Engineer: This site asks an antibody to cover hydrophobic side chains while also satisfying exposed backbone groups and a charged lysine. The target is a DUF6150 family protein from Alteromonadaceae.

Target sequence: MRVFQTFNQGEAHYIAYITQDVSQADLCVYITKNQGLAYGENRWFITNNKTQTDKTLFFGSRGSAQLVVCFVNSPALAGWQRNHPLQGKLCRF

Starting antibody Fv: VH: EVQLLESGGGLVQPGGSLRLSCAASGFTDDDDPMMWVRQAPGKGLEWVSSIIPIINSTFYADTVKGRFTISRDNSKNTLYLQMNSLRAEDTAVYYCARTETDDYSEEVYWGQGTLVTVSS VL: QSALTQPASVSGSPGQSITISCTGTSSDVRDLLAVSWYQQHPGKAPKLMIYDVSKRPSGVSNRFSGSKSGNTASLTISGLQAEDEADYYCSSGLTLQSPVFGTGTKVTVL

In silico complex, binder last:
């Protein structure tokens, strides 16, 4: 998924909360520096350039978040940790 | 040639403050994750704080939350650790570390460390 | 905060192979999917020897190998040499945001 990180909550498709605790995460995400490897919902290419991105995210408070994410350092650790309403719907083509 | 050079360690009284610096040179990517890791004399490694530029986020160990602040100045290629309300248990060598990765390889670079002593 | 447990010490003779264990929390074997290993000589900074369980950074000898079985990760040093005498730490690479270090193992070359 190619993600535009916004600092304006009003333009975001999703508000996400970043947790340090994997047990609280809905989704574990691997950040790739290669845009061509940003497949599916679990591998993100994150940019501050809005051009050619799939979704716009605002990283905000837990109380406003639709999604709790934890960033992992291996693709093998990435994935949904529980059933979630956004599962399968997060990155629309 | 890549280098990390810590500075700003020293002797400080309990309740005092100290600012550590980590000057980076030779790195081509300014969005690499960086961290502070400390080691008390004769003890193991303890993670203190991380900064992850790609997500504009900072993270702290519970033992330092509210007292320490990690920050970065990209124009100076320098990582900082502001340490407030220092305690005797904060006495340690403080290392900065930087993770350089692509999707196929990883390296972690470490500075030489700077000693912080918190004593009356 | 989390407990990555290592033996306090391991020893071996030159030319032997030794193995250092790193045991994660008993309830989640995923804690060990992205284990790193660091070598630290006295008075020196740590050096990354293994990442992502079994991968070596450029410039690290193939005498160092990593593996995992169940809730235990292992670092194996083959052809043990005097310069391998150091402290070794495993680290949980589970999250980018809050790594955890193991308790450390002192390796002695007899």
């Amino acid at each position: 998924m190619r993600v535009f990180q916004t600092f304006n909550q009003g333009e975001a498709h999703y508000i996400a909360y970043i947790t340090q605790d994997v047990s609280q995460a809905d989704l574990c995400v691997y950040i790739t520096k290669n845009q061509g490897l940003a497949y599916g919902e679990n591998r993100w290419f994150i940019t501050n350039n809005k051009t050619q991105t799939d979704k716009t995210l605002f990283f905000g408070s837990r109380g406003s978040a639709q999604l709790v994410v934890c960033f992992v350092n291996s693709p093998a650790l990435a994935g949904w940790q529980r059933n979630h309403p956004l599962q399968g719907k997060l990155c629309r083509f | 040639e890549v280098q990390l050079l810590e500075s700003g360690g020293g002797l400080v009284q309990p309740g005092g403050s100290l600012r550590l610096s980590c000057a980076a040179s030779g790195f081509t990517d300014d969005d690499d994750p960086m961290m502070w890791v400390r080691q008390a004399p004769g003890k193991g490694l303890e993670w203190v704080s991380s900064i992850i530029p790609i997500i504009n986020s900072t993270f702290y160990a519970d033992t330092v939350k509210g007292r320490f602040t990690i920050s970065r100045d990209n124009s100076k290629n320098t990582l900082y650790l502001q340490m407030n309300s220092l305690r005797a248990e904060d006495t340690a060598v403080y290392y900065c570390a930087r993770t350089e990765t692509d999707d196929y390889s990883e390296e972690v670079y470490w500075g030489q460390g700077t000693l912080v002593t918190v004593s009356s | 905060q989390s407990a990555l447990t290592q033996p306090a010490s391991v020893s071996g003779s030159p030319g032997q192979s030794i193995t250092i264990s790193c045991t994660g929390t008993s309830s989640d074997v995923r804690d060990l999917l992205a284990v790193s290993w660091y070598q630290q000589h006295p008075g020196k900074a740590p050096k990354l020897m293994i990442y992502d369980v079994s991968k070596r950074p450029s410039g690290v000898s193939n005498r160092f190998s990593g593996s995992k079985s169940g809730n235990t990760a292992s670092l194996t040093i083959s052809g043990l040499q005097a310069e391998d005498e150091a402290d070794y730490y495993c680290s949980s690479g589970l999250t980018l945001q809050s790594p955890v270090f193991g308790t450390g193992t002192k390796v002695t070359v007899l």

Analyst: All structures and binding outcomes here come from computation, not measurement. Numbering is sequential along each chain; HC and LC mark the antibody's heavy and light chains, and unmarked residues are the target's.

Initially, HC Asp29, HC Asp31 and HC Asp32 form salt bridges with Lys33. HC Ile54 and HC Ile55 cover a hydrophobic patch, while CDR-L3 hydrogen-bonds to Phe71 and Asn73.

Engineer: What does LC Arg30Phe + LC Leu94Ala do?

Analyst: It ranks about the same, so the start remains the working design. LC Phe30 loses arginine's hydrogen bond to Gln81, and LC Ala94 gives up leucine's packing against Val22 and Leu77. Those contacts appear dispensable here.

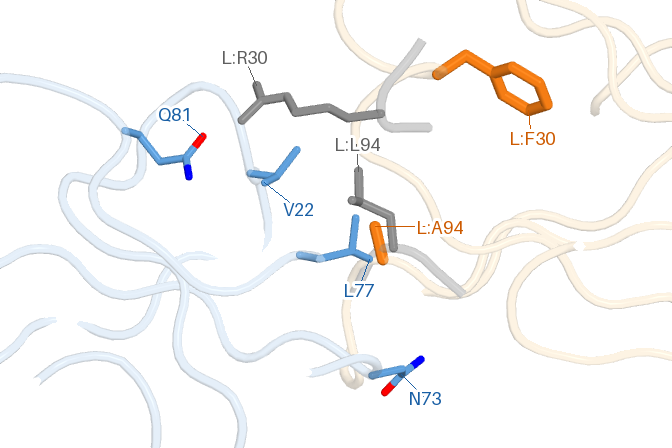
LC Leu94Ala + LC Arg30Phe near Val22, Asn73, Leu77 and Gln81, with old side chains gray, new ones orange and target residues blue. Only one of the repeated predictions is pictured each time, with dashes for its possible hydrogen bonds; some don't hold up in repeat predictions, and the text doesn't count them.

Engineer: And HC Asn56Ile + LC Gln97Asn?

Analyst: Predicted binding is essentially unchanged, and neither is kept. HC Ile56 replaces a hydrogen bond to Gln5 with packing. The shorter LC Asn97 loses bonds to the Thr19 and Phe71 backbone, but its own backbone bonds to Asn73, and new contacts with Gln20 nearby may compensate.

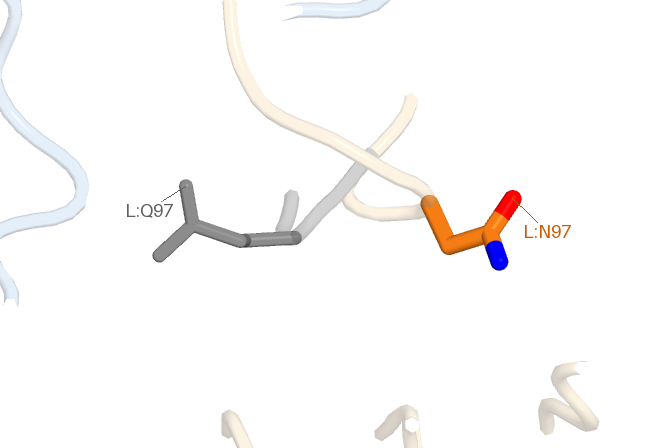
LC Gln97Asn, with the old binder laid onto the new pose.

Engineer: How about HC Phe59Arg + LC Leu96Asp + LC Ser98Asn?

Analyst: That ranks far worse and is dropped. HC Phe59 originally rests against Ile18 and Gln20, LC Leu96 rests against Asn73, and LC Ser98 grazes Gln20. Charging two packing positions may be costly, but no reliable pose emerges to show it.

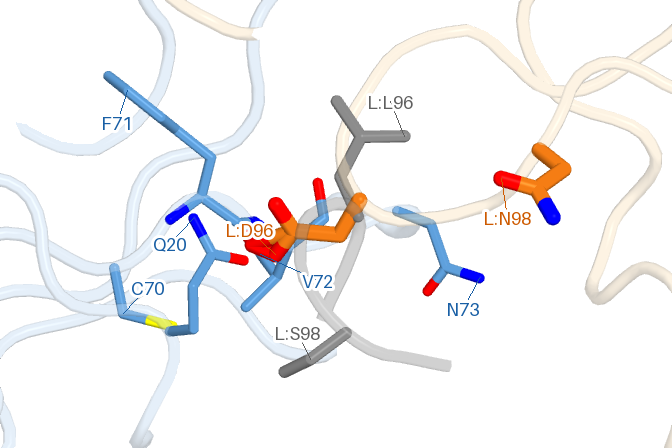
LC Leu96Asp + LC Ser98Asn near Gln20, Phe71 and Asn73.

Engineer: What happens with HC Asp32Pro + LC Thr95Asn?

Analyst: The pair is predicted to diminish binding sharply, so the start stays. It removes an aspartate paired with Lys33 and a threonine nestled against Cys70. Proline might also distort CDR-H1, though the variant's placement is too uncertain to tell.

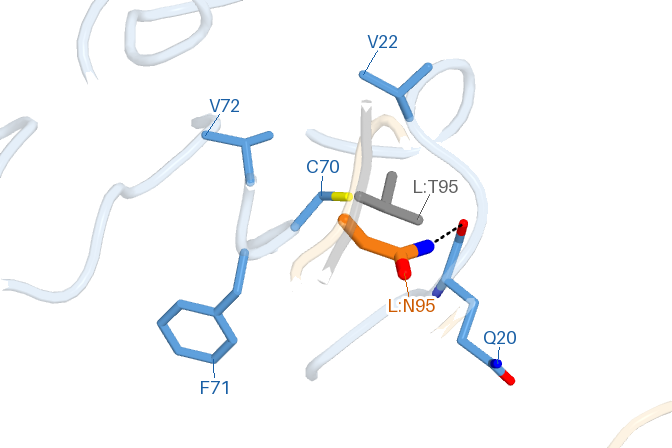
LC Thr95Asn near Cys70, Phe71 and Val72.

Engineer: And HC Thr101Ile + HC Asp103Glu + LC Pro99Ala?

Analyst: This ranks better and becomes the working design. HC Ile101 packs against Asn73, where threonine only brushes Lys33. HC Glu103 still hydrogen-bonds to Tyr30 and Thr32 and touches Leu37, while its longer side chain adds packing on Tyr30. LC position 99 makes no lasting contact either way. Added CDR-H3 packing plausibly helps, though no mutation is isolated.

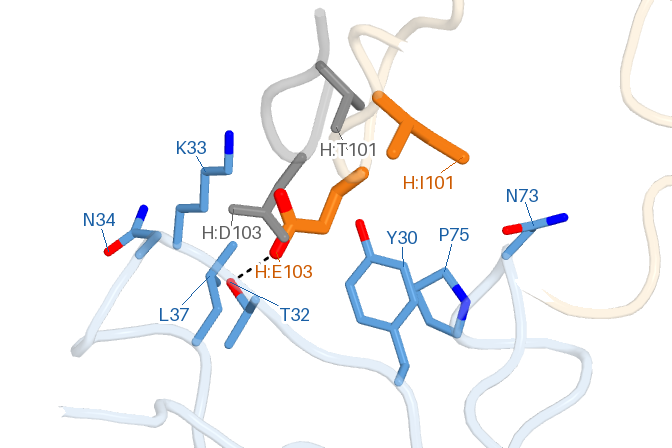
HC Asp103Glu + HC Thr101Ile near Tyr30, Thr32, Leu37 and Asn73.

Engineer: What about LC Gly93Asn + LC Leu96Glu?

Analyst: It ranks far worse and is discarded. In the working design, the backbones at these positions bond to Asn73 and Phe71, respectively, and LC Leu96 lies against Phe71. The variant has no dependable pose. Both acidic replacements of LC Leu96 accompany large losses, suggesting a poor place for a carboxylate, although neither comes alone.

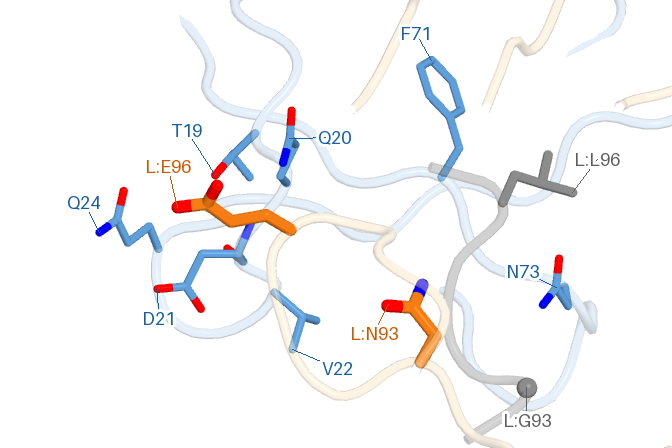
LC Leu96Glu + LC Gly93Asn laid onto the earlier design's pose, near Gln20, Phe71 and Asn73.

Engineer: How does HC Glu106Ile + LC Asp28Thr fare?

Analyst: It is predicted to boost binding, and both carry forward. HC Ile106 gains a light touch on Asn73, LC Thr28 loses one on Val22, and HC Glu103 now reaches Pro75. Shedding two negative charges may help, but these small contact changes explain little.

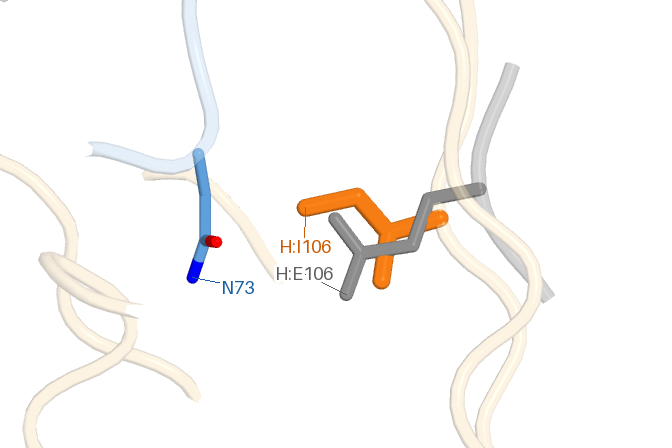
HC Glu106Ile beside Asn73.

Engineer: And HC Glu103Asp + LC Leu94Ala?

Analyst: The ranking holds level, so the working design stays. HC Asp103 retains Tyr30, Thr32 and Leu37 but loses Pro75. LC Ala94 sheds leucine's packing while keeping its backbone bond to Asn73. Either acid seems adequate at HC position 103.

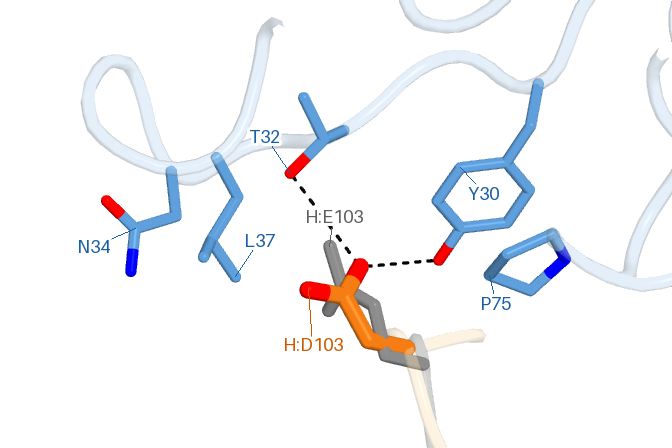
HC Glu103Asp near Tyr30, Thr32, Leu37 and Pro75.

Engineer: What comes of HC Ile101Thr + HC Asp102Val + LC Thr95Phe?

Analyst: It ranks far worse, and none is retained. Beforehand, HC Ile101 contacts Asn73, the HC Asp102 backbone bonds to Tyr30, and LC Thr95 sits against Cys70 while bonding to Phe71 and Asn73. Phenylalanine lacks threonine's hydroxyl and may crowd that strand, but without a trustworthy pose this is conjecture.

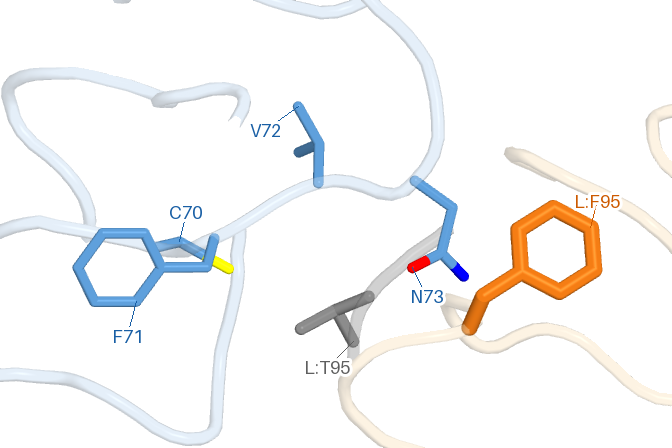
LC Thr95Phe laid onto the earlier design's pose, near Cys70, Phe71 and Asn73.

Engineer: How about HC Ser57Ala + HC Ile106Thr + LC Ser98Gly?

Analyst: Together they are predicted to diminish binding greatly and are dropped. LC Gly98 loses serine's bond to the Gln20 backbone, HC Thr106 leaves Asn73, and HC Ala57 skims Ile18 as serine does. Bonds from HC Asn56 to Gln5 and HC Asp102 to Tyr30 also vanish, suggesting that several loops loosen.

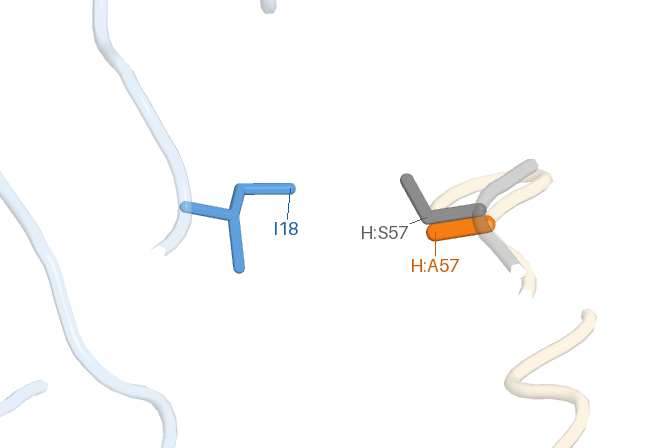
HC Ser57Ala beside Ile18.

Engineer: And HC Ile54Tyr + LC Gln97Glu?

Analyst: That ranks far worse, leaving the working design intact. HC Ile54 fits against Ile31, Lys33 and Ile46, where tyrosine may be too large. LC Gln97 bonds to the Thr19 and Phe71 backbone, and glutamate cannot donate hydrogen bonds as an amide does. Either could matter; the variant's pose is unresolved.

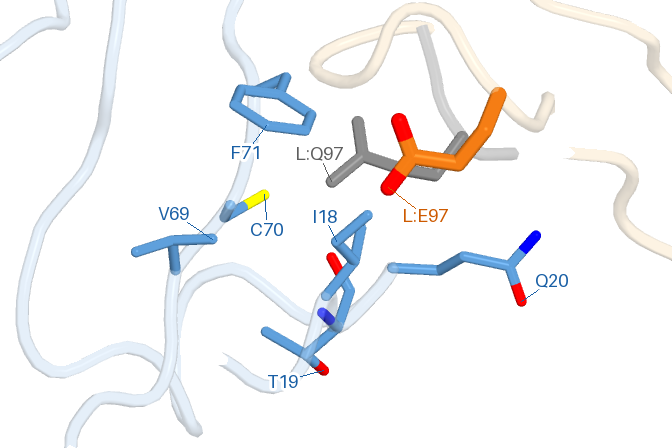
LC Gln97Glu near Ile18, Thr19, Cys70 and Phe71.

Engineer: What does HC Asp31Glu + LC Thr95Phe do?

Analyst: Predicted binding diminishes steeply, so neither stays. HC Glu31 loses the Lys33 salt bridge despite keeping its charge. LC Phe95 leans on Asn73, abandoning Cys70 and threonine's hydrogen bonds, and neighboring backbone bonds to Asn73 disappear too. The ring probably disrupts CDR-L3's fit, though the lost bridge may contribute.

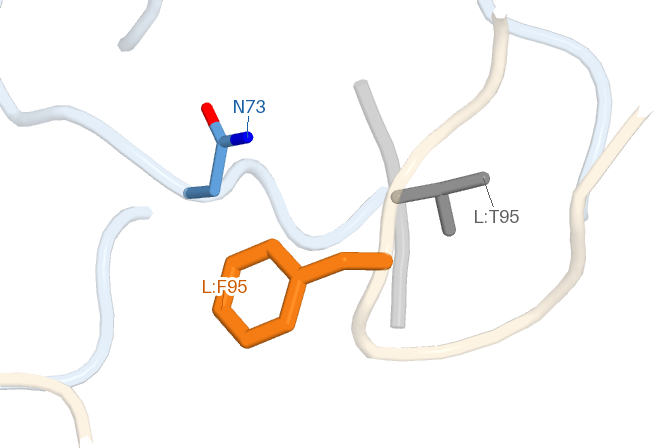
LC Thr95Phe beside Asn73, with the old binder laid onto the new pose.

Engineer: What about HC Ile101Tyr + LC Gly93Arg?

Analyst: This pair is predicted to boost binding and joins the working design. HC Tyr101 trades isoleucine's Asn73 contact for packing against Tyr30 and Lys33 and a hydrogen bond to the Ile31 backbone. LC Arg93 simply preserves glycine's backbone bond to Asn73. A ring with a polar tip seems well suited here, but the mutations are not separated.

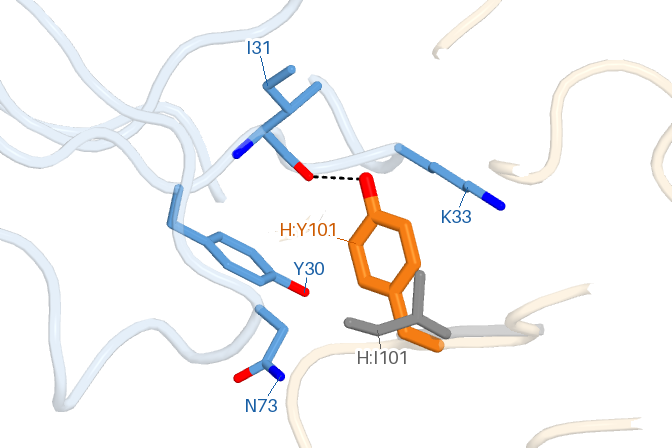
HC Ile101Tyr near Tyr30, Ile31, Lys33 and Asn73.

Engineer: And HC Asp31Leu + HC Ile55Ala?

Analyst: It ranks worse and is set aside. HC Leu31 touches Lys33 but cannot form a salt bridge. HC Ala55 keeps the target's Phe59 while losing Ile46 and Phe71, and HC Asn56 releases Gln5 and Phe7. Neighboring isoleucines take up some packing, apparently too little.

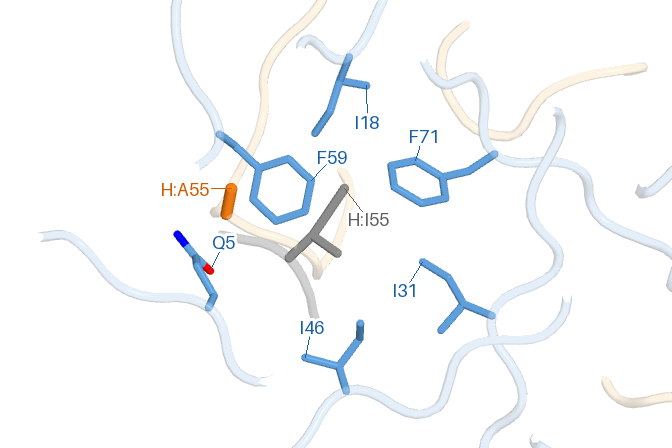
HC Ile55Ala near the target's Gln5, Ile46, Phe59 and Phe71.

Engineer: How does LC Asp52Trp + LC Leu94Ile fare?

Analyst: It ranks about level and is not adopted. LC Trp52 turns glancing contacts into packing against Asn73 and Ser74, with a hydrogen bond to Asn73, while LC Ile94 reproduces leucine's contacts. HC Asp29 loses its bridge to Lys33, which may offset the gains.

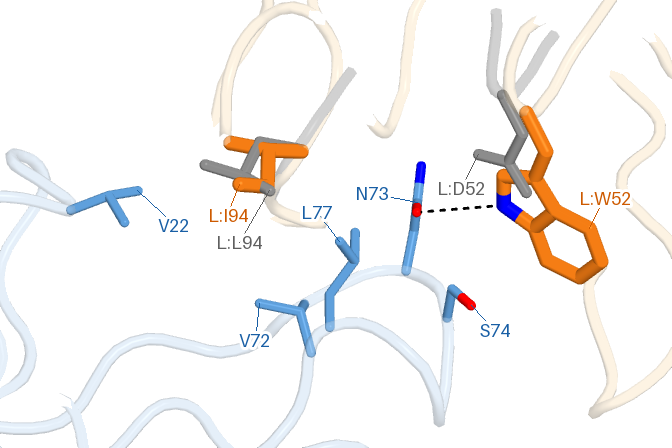
LC Leu94Ile + LC Asp52Trp near Val22, Asn73, Ser74 and Leu77.

Engineer: And HC Ser57Ala + HC Asp102Arg?

Analyst: This ranks far worse and is dropped. HC Arg102 loses the backbone bond to Tyr30, while HC Ala57 still grazes Ile18. Both variants containing HC Ser57Ala lose the bond from HC Asn56 to Gln5, so the charge reversal cannot take sole blame.

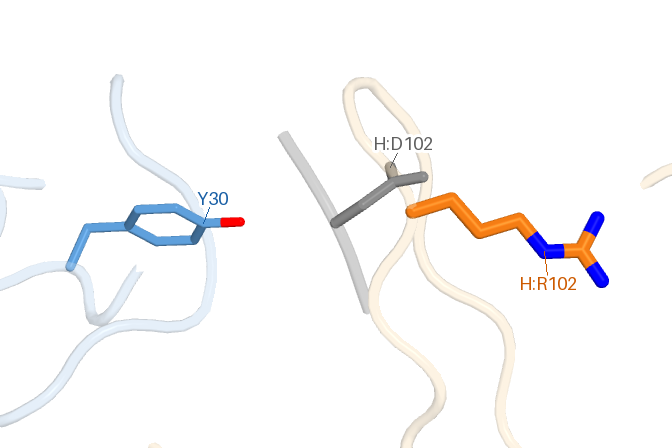
HC Asp102Arg beside Tyr30.

Engineer: Which design comes out best overall?

Analyst: The one carrying HC Thr101Tyr + HC Asp103Glu + HC Glu106Ile + LC Asp28Thr + LC Gly93Arg + LC Pro99Ala. It ranks far better than the start, with a confidently predicted interface.

Final sequence: VH: EVQLLESGGGLVQPGGSLRLSCAASGFTDDDDPMMWVRQAPGKGLEWVSSIIPIINSTFYADTVKGRFTISRDNSKNTLYLQMNSLRAEDTAVYYCARTEYDEYSIEVYWGQGTLVTVSS VL: QSALTQPASVSGSPGQSITISCTGTSSTVRDLLAVSWYQQHPGKAPKLMIYDVSKRPSGVSNRFSGSKSGNTASLTISGLQAEDEADYYCSSRLTLQSAVFGTGTKVTVL

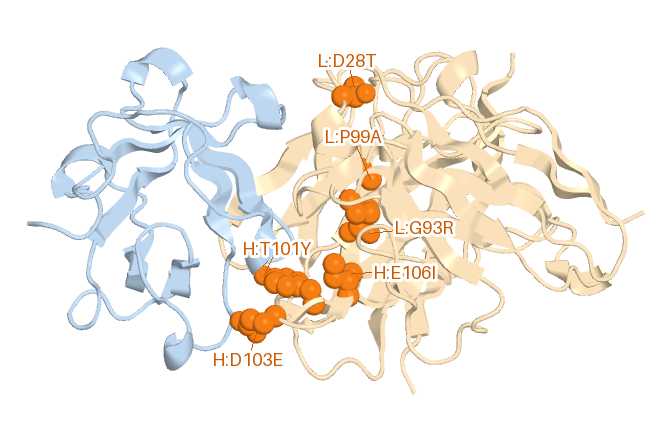
The final complex, with the target pale blue, the binder pale orange and side chains that differ from the start as orange spheres.

Engineer: What does this target want from a binder?

Analyst: The predictions favor aspartates at HC positions 29, 31 and 32 around Lys33, and isoleucines at HC positions 54 and 55 over the hydrophobic patch. In CDR-H3, they favor HC Tyr101 against Tyr30 and Lys33, the HC Asp102 backbone bond, either acid at HC position 103, and HC Ile106 by Asn73.

In CDR-L3, they favor backbone pairing with Phe71 and Asn73, supported by compact LC Thr95, nonpolar LC Leu96 and the amide of LC Gln97. LC position 94 is more forgiving, accepting leucine, isoleucine or alanine.

They disfavor a bulky ring at LC position 95, acids at LC positions 96 and 97, loss of the HC Ser57 hydroxyl, and trimming the hydrophobic cover. Because every variant combines mutations, each of these preferences remains an inference.